# Reading a nanobody interface on PilT

The target is the bacterial protein listed as twitching motility protein PilT. The site combines helical surfaces with neighbouring loops, offering both hydrophobic and acidic side chains.

Target sequence: MKLLLDTHAFLWWITGSEHLSEPARAAIADGANEVYFSAASGWELAIKASLGRVVLPDALEEFMSEQLATNGFDVLPIHLRHALGVRGLPDLHRDPFDRILIAQAIAEGMSLVSGDPRITQYRADVLW

Starting nanobody: EVQLVESGGGLVQAGDSLRLSCTASGRILYIQGMAWFRQAPGKEREFVSVIIWKNGRTDYADSVRGRFSISADSAKNTVYLQMNSLKPEDTAVYYCAVLVASLDPYLGDADDYQHWGQGTQVTVSS

This is the structural model for those sequences.
């Protein structure tokens, strides 16, 4: 399977958090799966860190590069078709970062790893 | 691996003070702050206080605000909890915990903390 991590799932995986569900943990750990981290999540983390809304290492770029390499996660860039695909999503959920992740998951045929019950209302395949 | 060692617990009388300390060692790169939690017998682990290295931000549970004070020596990866005006209700095992990253602006959720100490017992007699 191709897995796209939401921002929380990524942080919970790399920090060993018990917030990450056992099915999500098993799927990410399975070497048969390709795991993707979206550039949109990187953008979300950068914005929230600059606003003081989250706690992240000062050497954020180095921390992120090391974690992606260590875990074998591929980076999914934001393509124009992903951004424009947001237009076709129903207005059920207002977080723009979640909306771009949903659009990416649909466009790329990926399972979105997310514990947010509001995301299950979209046509994206959600794993939790 | 991060290892956490708490010290300073003990038996005291109501109204007394204690000072707890906790030192992190091992793989300490990326530690952004440290917190104290406590667990009384038969109760859930509860937040006590947190300090963030970068901006010196502190926060306290309402039950200890004004009586407890958290401080840190970030160069030594050490956190301190000064506990004044202790009450029997403060009796618990006190745990220190390490914060590497969190998306939650509220830092009192134990599930957001990555590494934990073994705990130190604080007992406050009437």
């Amino acid at each position: 399977m191709k897995l796209l991590l939401d921002t929380h799932a990524f942080l919970w995986w790399i920090t060993g958090s018990e917030h990450l569900s056992e099915p999500a943990r098993a799927a990410i750990a399975d070497g048969a799966n390709e795991v993707y981290f979206s550039a949109a999540s990187g953008w979300e983390l950068a914005i929230k860190a600059s606003l003081g809304r989250v706690v992240l290492p000062d050497a954020l770029e180095e921390f992120m590069s090391e974690q992606l390499a260590t875990n074998g996660f591929d980076v999914l860039p934001i393509h124009l078709r992903h951004a424009l695909g947001v237009r076709g999503l129903p207005d059920l959920h207002r977080d723009p970062f979640d909306r771009i992740l949903i659009a990416q998951a649909i466009a790329e045929g990926m399972s979105l790893v997310s514990g947010d019950p509001r995301i299950t209302q979209y046509r994206a395949d959600v794993l939790w | 691996e991060v290892q956490l060692v708490e010290s300073g617990g003990g038996l005291v009388q109501a109204g007394d003070s204690l000072r707890l300390s906790c030192t992190a060692s091992g793989r300490i790169l990326y530690i952004q702050g440290m917190a104290w939690f406590r667990q009384a017998p038969g109760k859930e682990r509860e937040f006590v206080s947190v300090i963030i290295w970068k901006n010196g931000r502190t926060d306290y549970a309402d039950s200890v605000r004004g009586r407890f004070s958290i401080s840190a020596d970030s160069a030594k990866n050490t956190v301190y909890l000064q506990m004044n005006s202790l009450k029997p209700e403060d009796t618990a095992v006190y745990y220190c915990a390490v914060l590497v990253a969190s998306l939650d602006p509220y830092l009192g959720d134990a599930d957001d903390y990555q590494h934990w100490g073994q705990g130190t017992q604080v007992t406050v007699s009437s």

All structures and binding outcomes here are computational predictions, not assay results. Numbering is sequential along each chain, not by an antibody scheme. Every mutation is in the binder, and each mutant is compared with the baseline, the best design so far.

## Mutant 1

Q: Is p.Leu29Arg worth making?

A: Probably, yes: a gain in binding is predicted. The starting design has no reliable pose, whereas Arg29 in CDR1 forms salt bridges with target Glu62 and Glu66. Its positive charge plausibly anchors the loop to this acidic helix. This becomes the baseline.

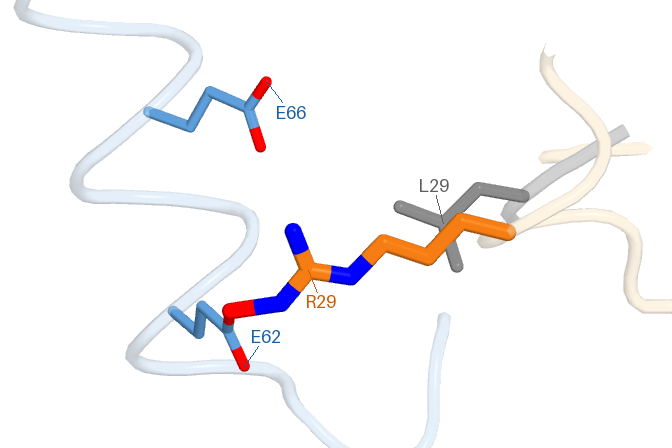
The p.Leu29Arg mutation beside target Glu62 and Glu66, with the old side chain gray, the new one orange and target residues blue. In every panel, a dashed line is a polar contact in that particular model; some don't hold up in repeat predictions, and the text doesn't count them.

## Mutant 2

Q: How does p.Gln32Val alter the interaction?

A: The predicted interaction is enhanced. In CDR1, Gln32 lies against target Val55, Leu56 and Pro57; valine keeps Val55 and Pro57 and probably suits their nonpolar surface better. CDR3 contacts also shift, with binder Leu103 reaching target Trp12 and binder Asp111 hydrogen-bonding to target Ser17. Val32 is kept.

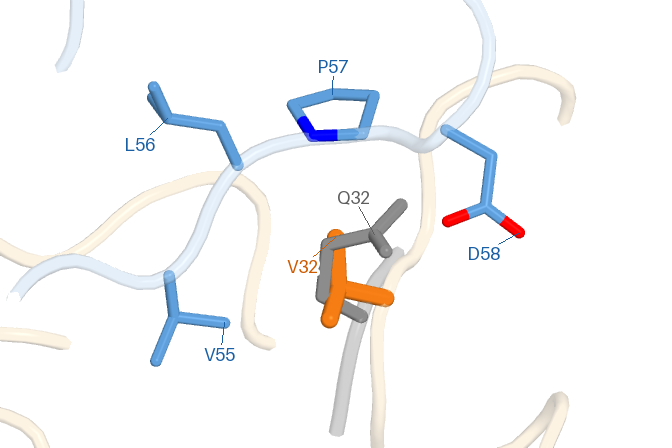
The p.Gln32Val mutation near target Val55, Leu56, Pro57 and Asp58.

## Mutant 3

Q: What's the verdict on p.Tyr30Val + p.Lys54Tyr + p.Pro105Ile + p.Asp111Glu?

A: Unfavourable, with weaker predicted binding and an uncertain pose. In the baseline, Tyr30 rests on target Pro57, Phe63 and Glu66, and CDR2's Lys54 pairs with target Asp58. Pro105 touches target Arg53, while Asp111 hydrogen-bonds to the target's Ser17–His19 loop. No single mutation can be blamed.

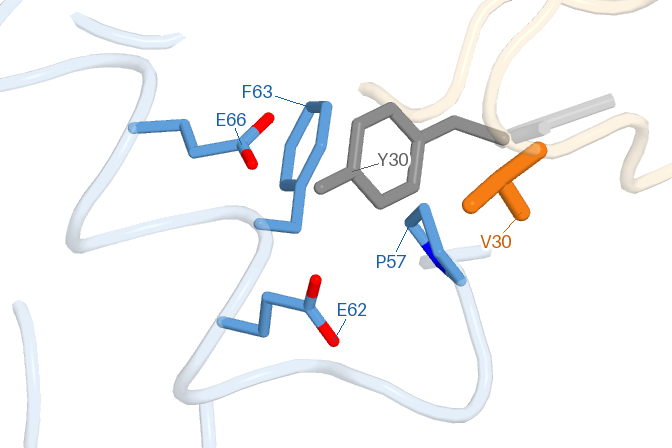
The p.Tyr30Val mutation laid onto the baseline pose, near target Pro57, Glu62, Phe63 and Glu66.

## Mutant 4

Q: Does p.Tyr30Asn reduce affinity?

A: Yes, predicted affinity drops sharply, and no dependable pose remains. Tyr30 covers target Pro57 and Phe63 and hydrogen-bonds to Glu66. Asparagine can form hydrogen bonds too, but probably cannot replace the ring's broad surface.

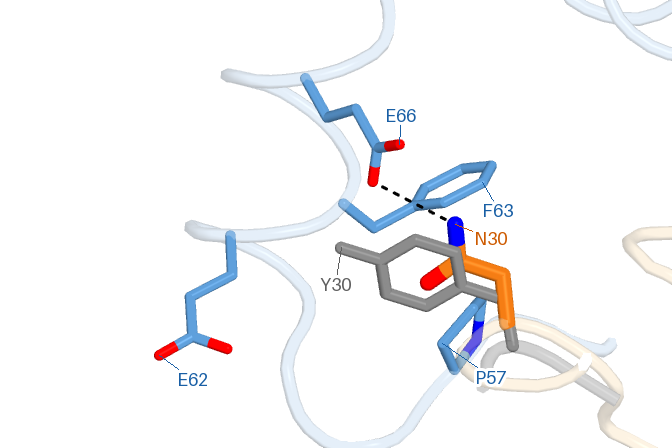
The p.Tyr30Asn mutation near target Pro57, Glu62, Phe63 and Glu66.

## Mutant 5

Q: Is p.Tyr30Asn + p.Val100Gly + p.Ser102Lys + p.Asp111Ser worth making?

A: Probably not; binding is predicted to fall steeply, leaving the pose unresolved. Besides Tyr30 and Asp111, this replaces CDR3's Val100, which touches target Phe63, and Ser102, which hydrogen-bonds backbone to backbone with target Val55. Asn30 is already damaging alone.

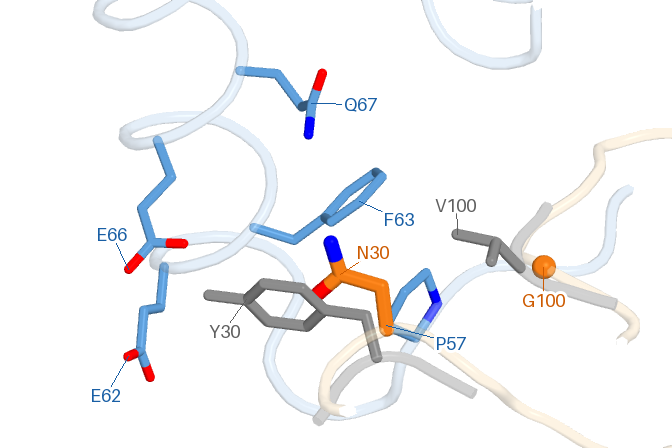
The p.Tyr30Asn + p.Val100Gly mutations laid onto the baseline pose, near target Pro57, Glu62, Phe63, Glu66 and Gln67.

## Mutant 6

Q: How does p.Ser102Val alter the interaction?

A: The modelled interaction is greatly diminished, without a credible pose. Ser102's bond to target Val55 uses the backbone, which valine also has, so the contacts do not explain the loss.

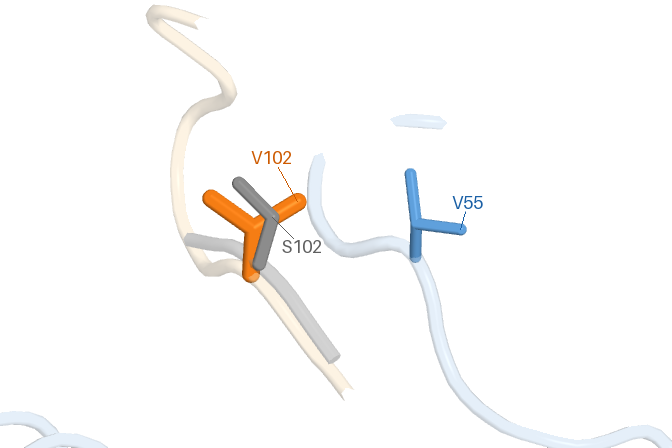
The p.Ser102Val mutation beside target Val55.

## Mutant 7

Q: What's the verdict on p.Ser102Lys?

A: Strongly unfavourable: predicted binding is much weaker and the placement unreliable. A long, charged side chain may fit poorly where the binder's backbone meets target Val55.

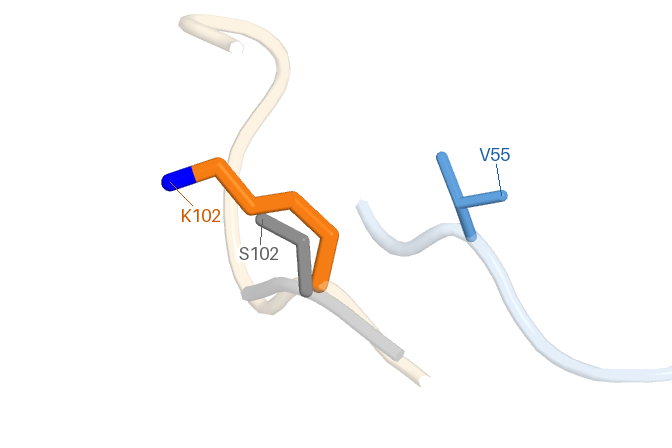
The p.Ser102Lys mutation beside target Val55.

## Mutant 8

Q: Does p.Ser102Pro reduce affinity?

A: Yes, greatly in the prediction, and the pose is lost. Proline restricts the backbone and lacks an amide hydrogen, either of which could disrupt pairing with target Val55.

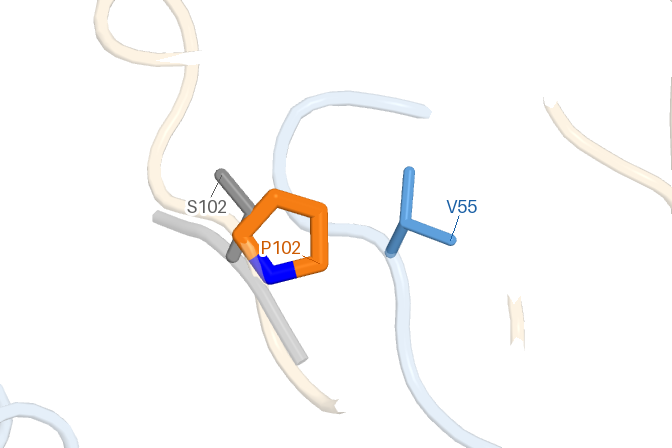
The p.Ser102Pro mutation beside target Val55.

## Mutant 9

Q: Is p.Arg29Leu + p.Tyr30Phe + p.Val32Glu + p.Asp111Ser worth making?

A: Probably not; much weaker binding is expected, with no trustworthy pose. Leu29 cannot keep the salt bridge to target Glu62, and Glu32 brings charge to the position facing target Val55 and Pro57. Both are plausible causes, but the changes at 30 and 111 cannot be separated from them.

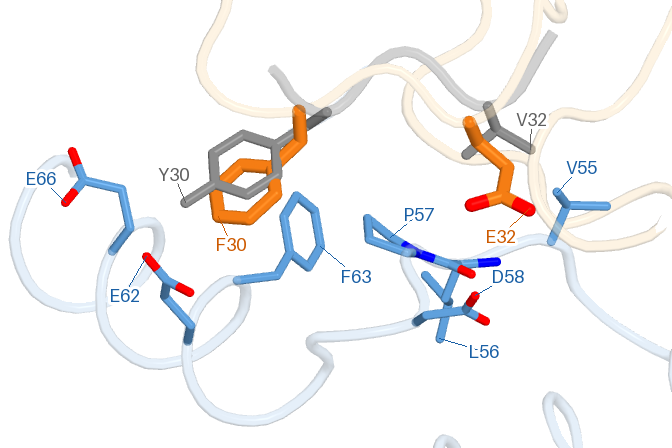
The p.Tyr30Phe + p.Val32Glu mutations near target Val55 to Asp58, Glu62, Phe63 and Glu66.

## Mutant 10

Q: How does p.Ser102Arg alter the interaction?

A: The predicted interaction is greatly diminished, and the binder finds no settled position. As with lysine, bulk and charge may interfere with its close approach to target Val55.

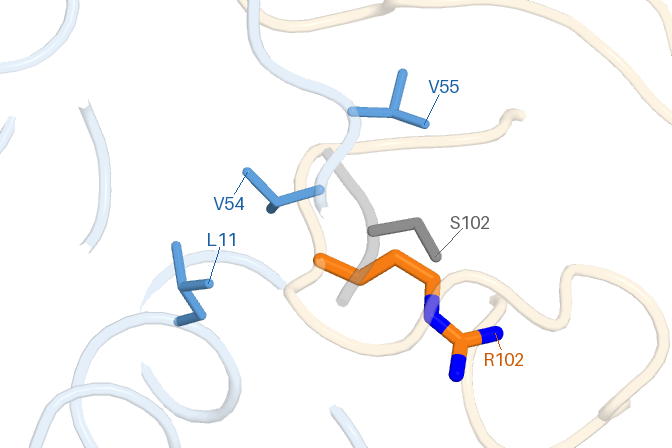
The p.Ser102Arg mutation near target Leu11, Val54 and Val55.

## Mutant 11

Q: What's the verdict on p.Tyr30Phe + p.Val100Glu?

A: Favourable: predicted binding improves. Phe30 gives up the hydrogen bond to target Glu66 but keeps tyrosine's packing partners and adds Ala59 and Glu62, suggesting that the ring matters more than the hydroxyl. Glu100 only grazes target Phe63, which binder Ala101 now contacts. Credit cannot be divided, and both mutations enter the baseline.

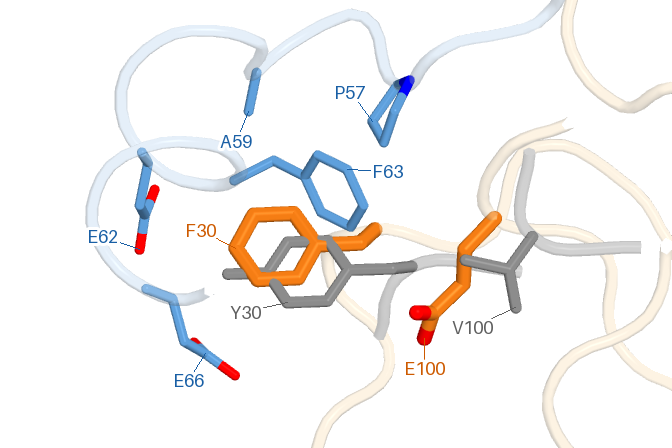
The p.Tyr30Phe + p.Val100Glu mutations near target Pro57, Ala59, Glu62, Phe63 and Glu66.

## Mutant 12

Q: Does p.Ala101Leu + p.Ser102Val + p.Leu103Phe + p.Asp112Leu reduce affinity?

A: No, it raises predicted affinity. Leu101 adds target Ile14 to alanine's contact with Phe63. Phe103 keeps target Leu11 and Trp12, trading His8 for Thr15 and Val54. These larger side chains may fill the hydrophobic surface better. Val102 retains the backbone bond to target Val55, so its earlier cost appears to depend on context. Position 112 makes no lasting contact with either residue. The whole set is kept.

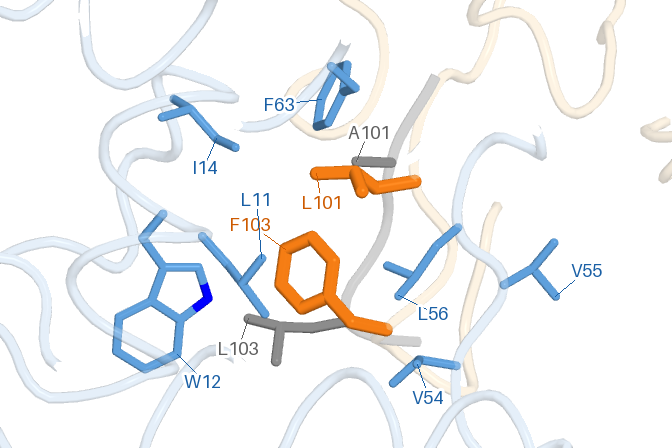
The p.Leu103Phe + p.Ala101Leu mutations near target Leu11, Trp12, Ile14, Val54 to Leu56 and Phe63.

## Mutant 13

Q: Is p.Ile28Thr + p.Tyr106Pro worth making?

A: Probably, yes: stronger binding is predicted. Neither position, in CDR1 and CDR3 respectively, steadily touches the target before or after. Binder Asp104 gains a hydrogen bond to target His8, perhaps through a change in loop shape. Both mutations carry forward.

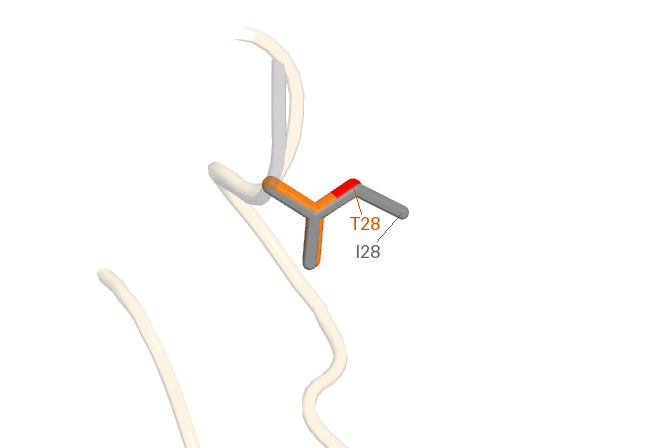
The p.Ile28Thr mutation, with no target residue close enough to draw.

## Mutant 14

Q: How does p.Phe103Leu alter the interaction?

A: The computed interaction is greatly diminished. In this baseline, Phe103 spans target His8, Leu11, Trp12, Thr15 and Val54; leucine keeps only Leu11. Binder Asp104 also loses target His8. The ring appears to fill this space and support its neighbour.

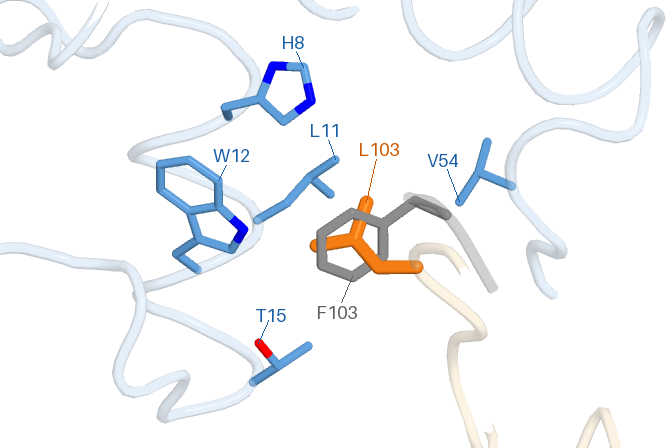
The p.Phe103Leu mutation among target His8, Leu11, Trp12, Thr15 and Val54.

## Mutant 15

Q: What's the verdict on p.Arg29Tyr + p.Phe103Leu?

A: Strongly unfavourable, with much weaker predicted binding and a shifted pose. Tyr29 exchanges the salt bridges to target Glu62 and Glu66 for contacts with Pro57 and Asp58. Leu103 moves to target Thr7, His8, Lys48 and Val54. Since Leu103 is costly alone, tyrosine's share is unclear.

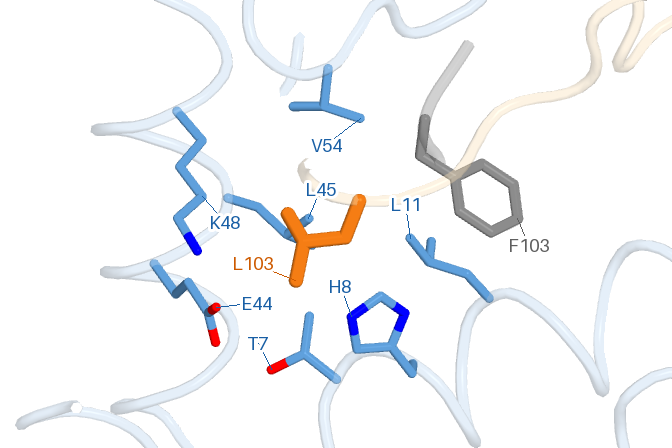
The p.Phe103Leu mutation near target Thr7, His8, Leu11, Glu44, Leu45, Lys48 and Val54.

## Mutant 16

Q: Does p.Glu100Thr + p.Phe103Ile + p.Asp104Ser + p.Pro105Phe reduce affinity?

A: Yes, predicted affinity falls. Ile103 retains only target Leu11, Ser104 loses target His8, and Phe105 lacks proline's contact with target Trp12. Thr100, like glutamate, merely brushes the surface. Reduced CDR3 packing is a likely cause, though no mutation is isolated.

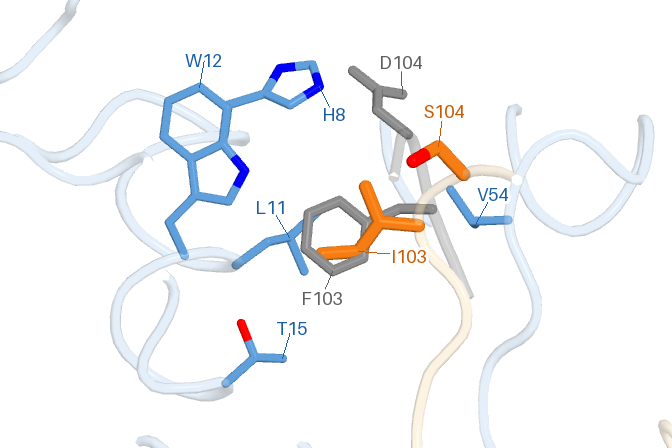
The p.Phe103Ile + p.Asp104Ser mutations near target His8, Leu11, Trp12, Thr15 and Val54.

## Mutant 17

Q: Is p.Asp111Asn worth making?

A: Probably not; binding is predicted to fall. Asp111 hydrogen-bonds to target Ser17, whereas asparagine only skims target Thr15 and Glu18. The charged carboxylate may be the better acceptor here.

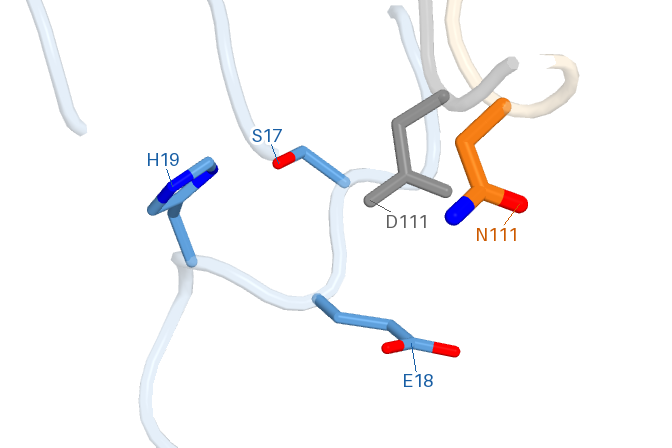
The p.Asp111Asn mutation near target Ser17, Glu18 and His19.

## What the target wants

Mutant 13 is the best design overall. Its predicted binding far exceeds that of the start, although the modelled interface is only moderately certain.

Final sequence: EVQLVESGGGLVQAGDSLRLSCTASGRTRFIVGMAWFRQAPGKEREFVSVIIWKNGRTDYADSVRGRFSISADSAKNTVYLQMNSLKPEDTAVYYCAVLELVFDPPLGDADLYQHWGQGTQVTVSS

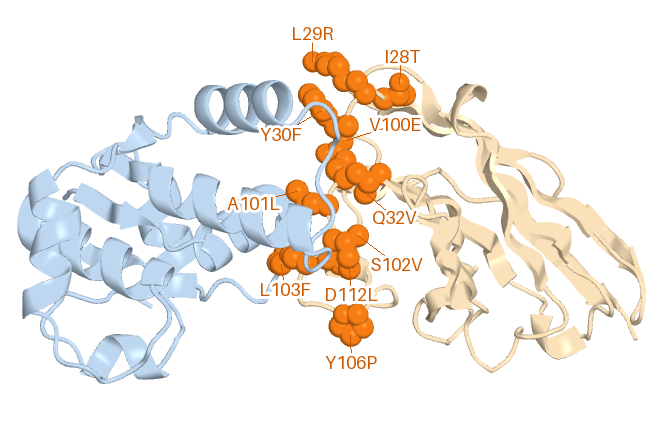
The final complex, with the target pale blue, the binder pale orange and side chains that differ from the start as orange spheres.

In CDR1, the predictions favour arginine at 29, joining Arg27 against the target's acidic Glu62/Glu66 patch. They favour an aromatic ring at 30 over target Pro57 and Phe63, and valine at 32 against target Val55 and Pro57. CDR2's Lys54 pairs with target Asp58, though it is never tested alone.

In CDR3, they favour phenylalanine at 103 against target Leu11 and Trp12, alongside hydrophobic Leu101 and Pro105. Position 102 needs a compact residue that preserves backbone pairing with target Val55, with serine or valine serving according to context. Asp104 and Asp111 supply hydrogen bonds to target His8 and Ser17.

The predictions argue against losing the ring at binder position 30 or 103, placing lysine, arginine or proline at 102, and replacing Asp111 with asparagine.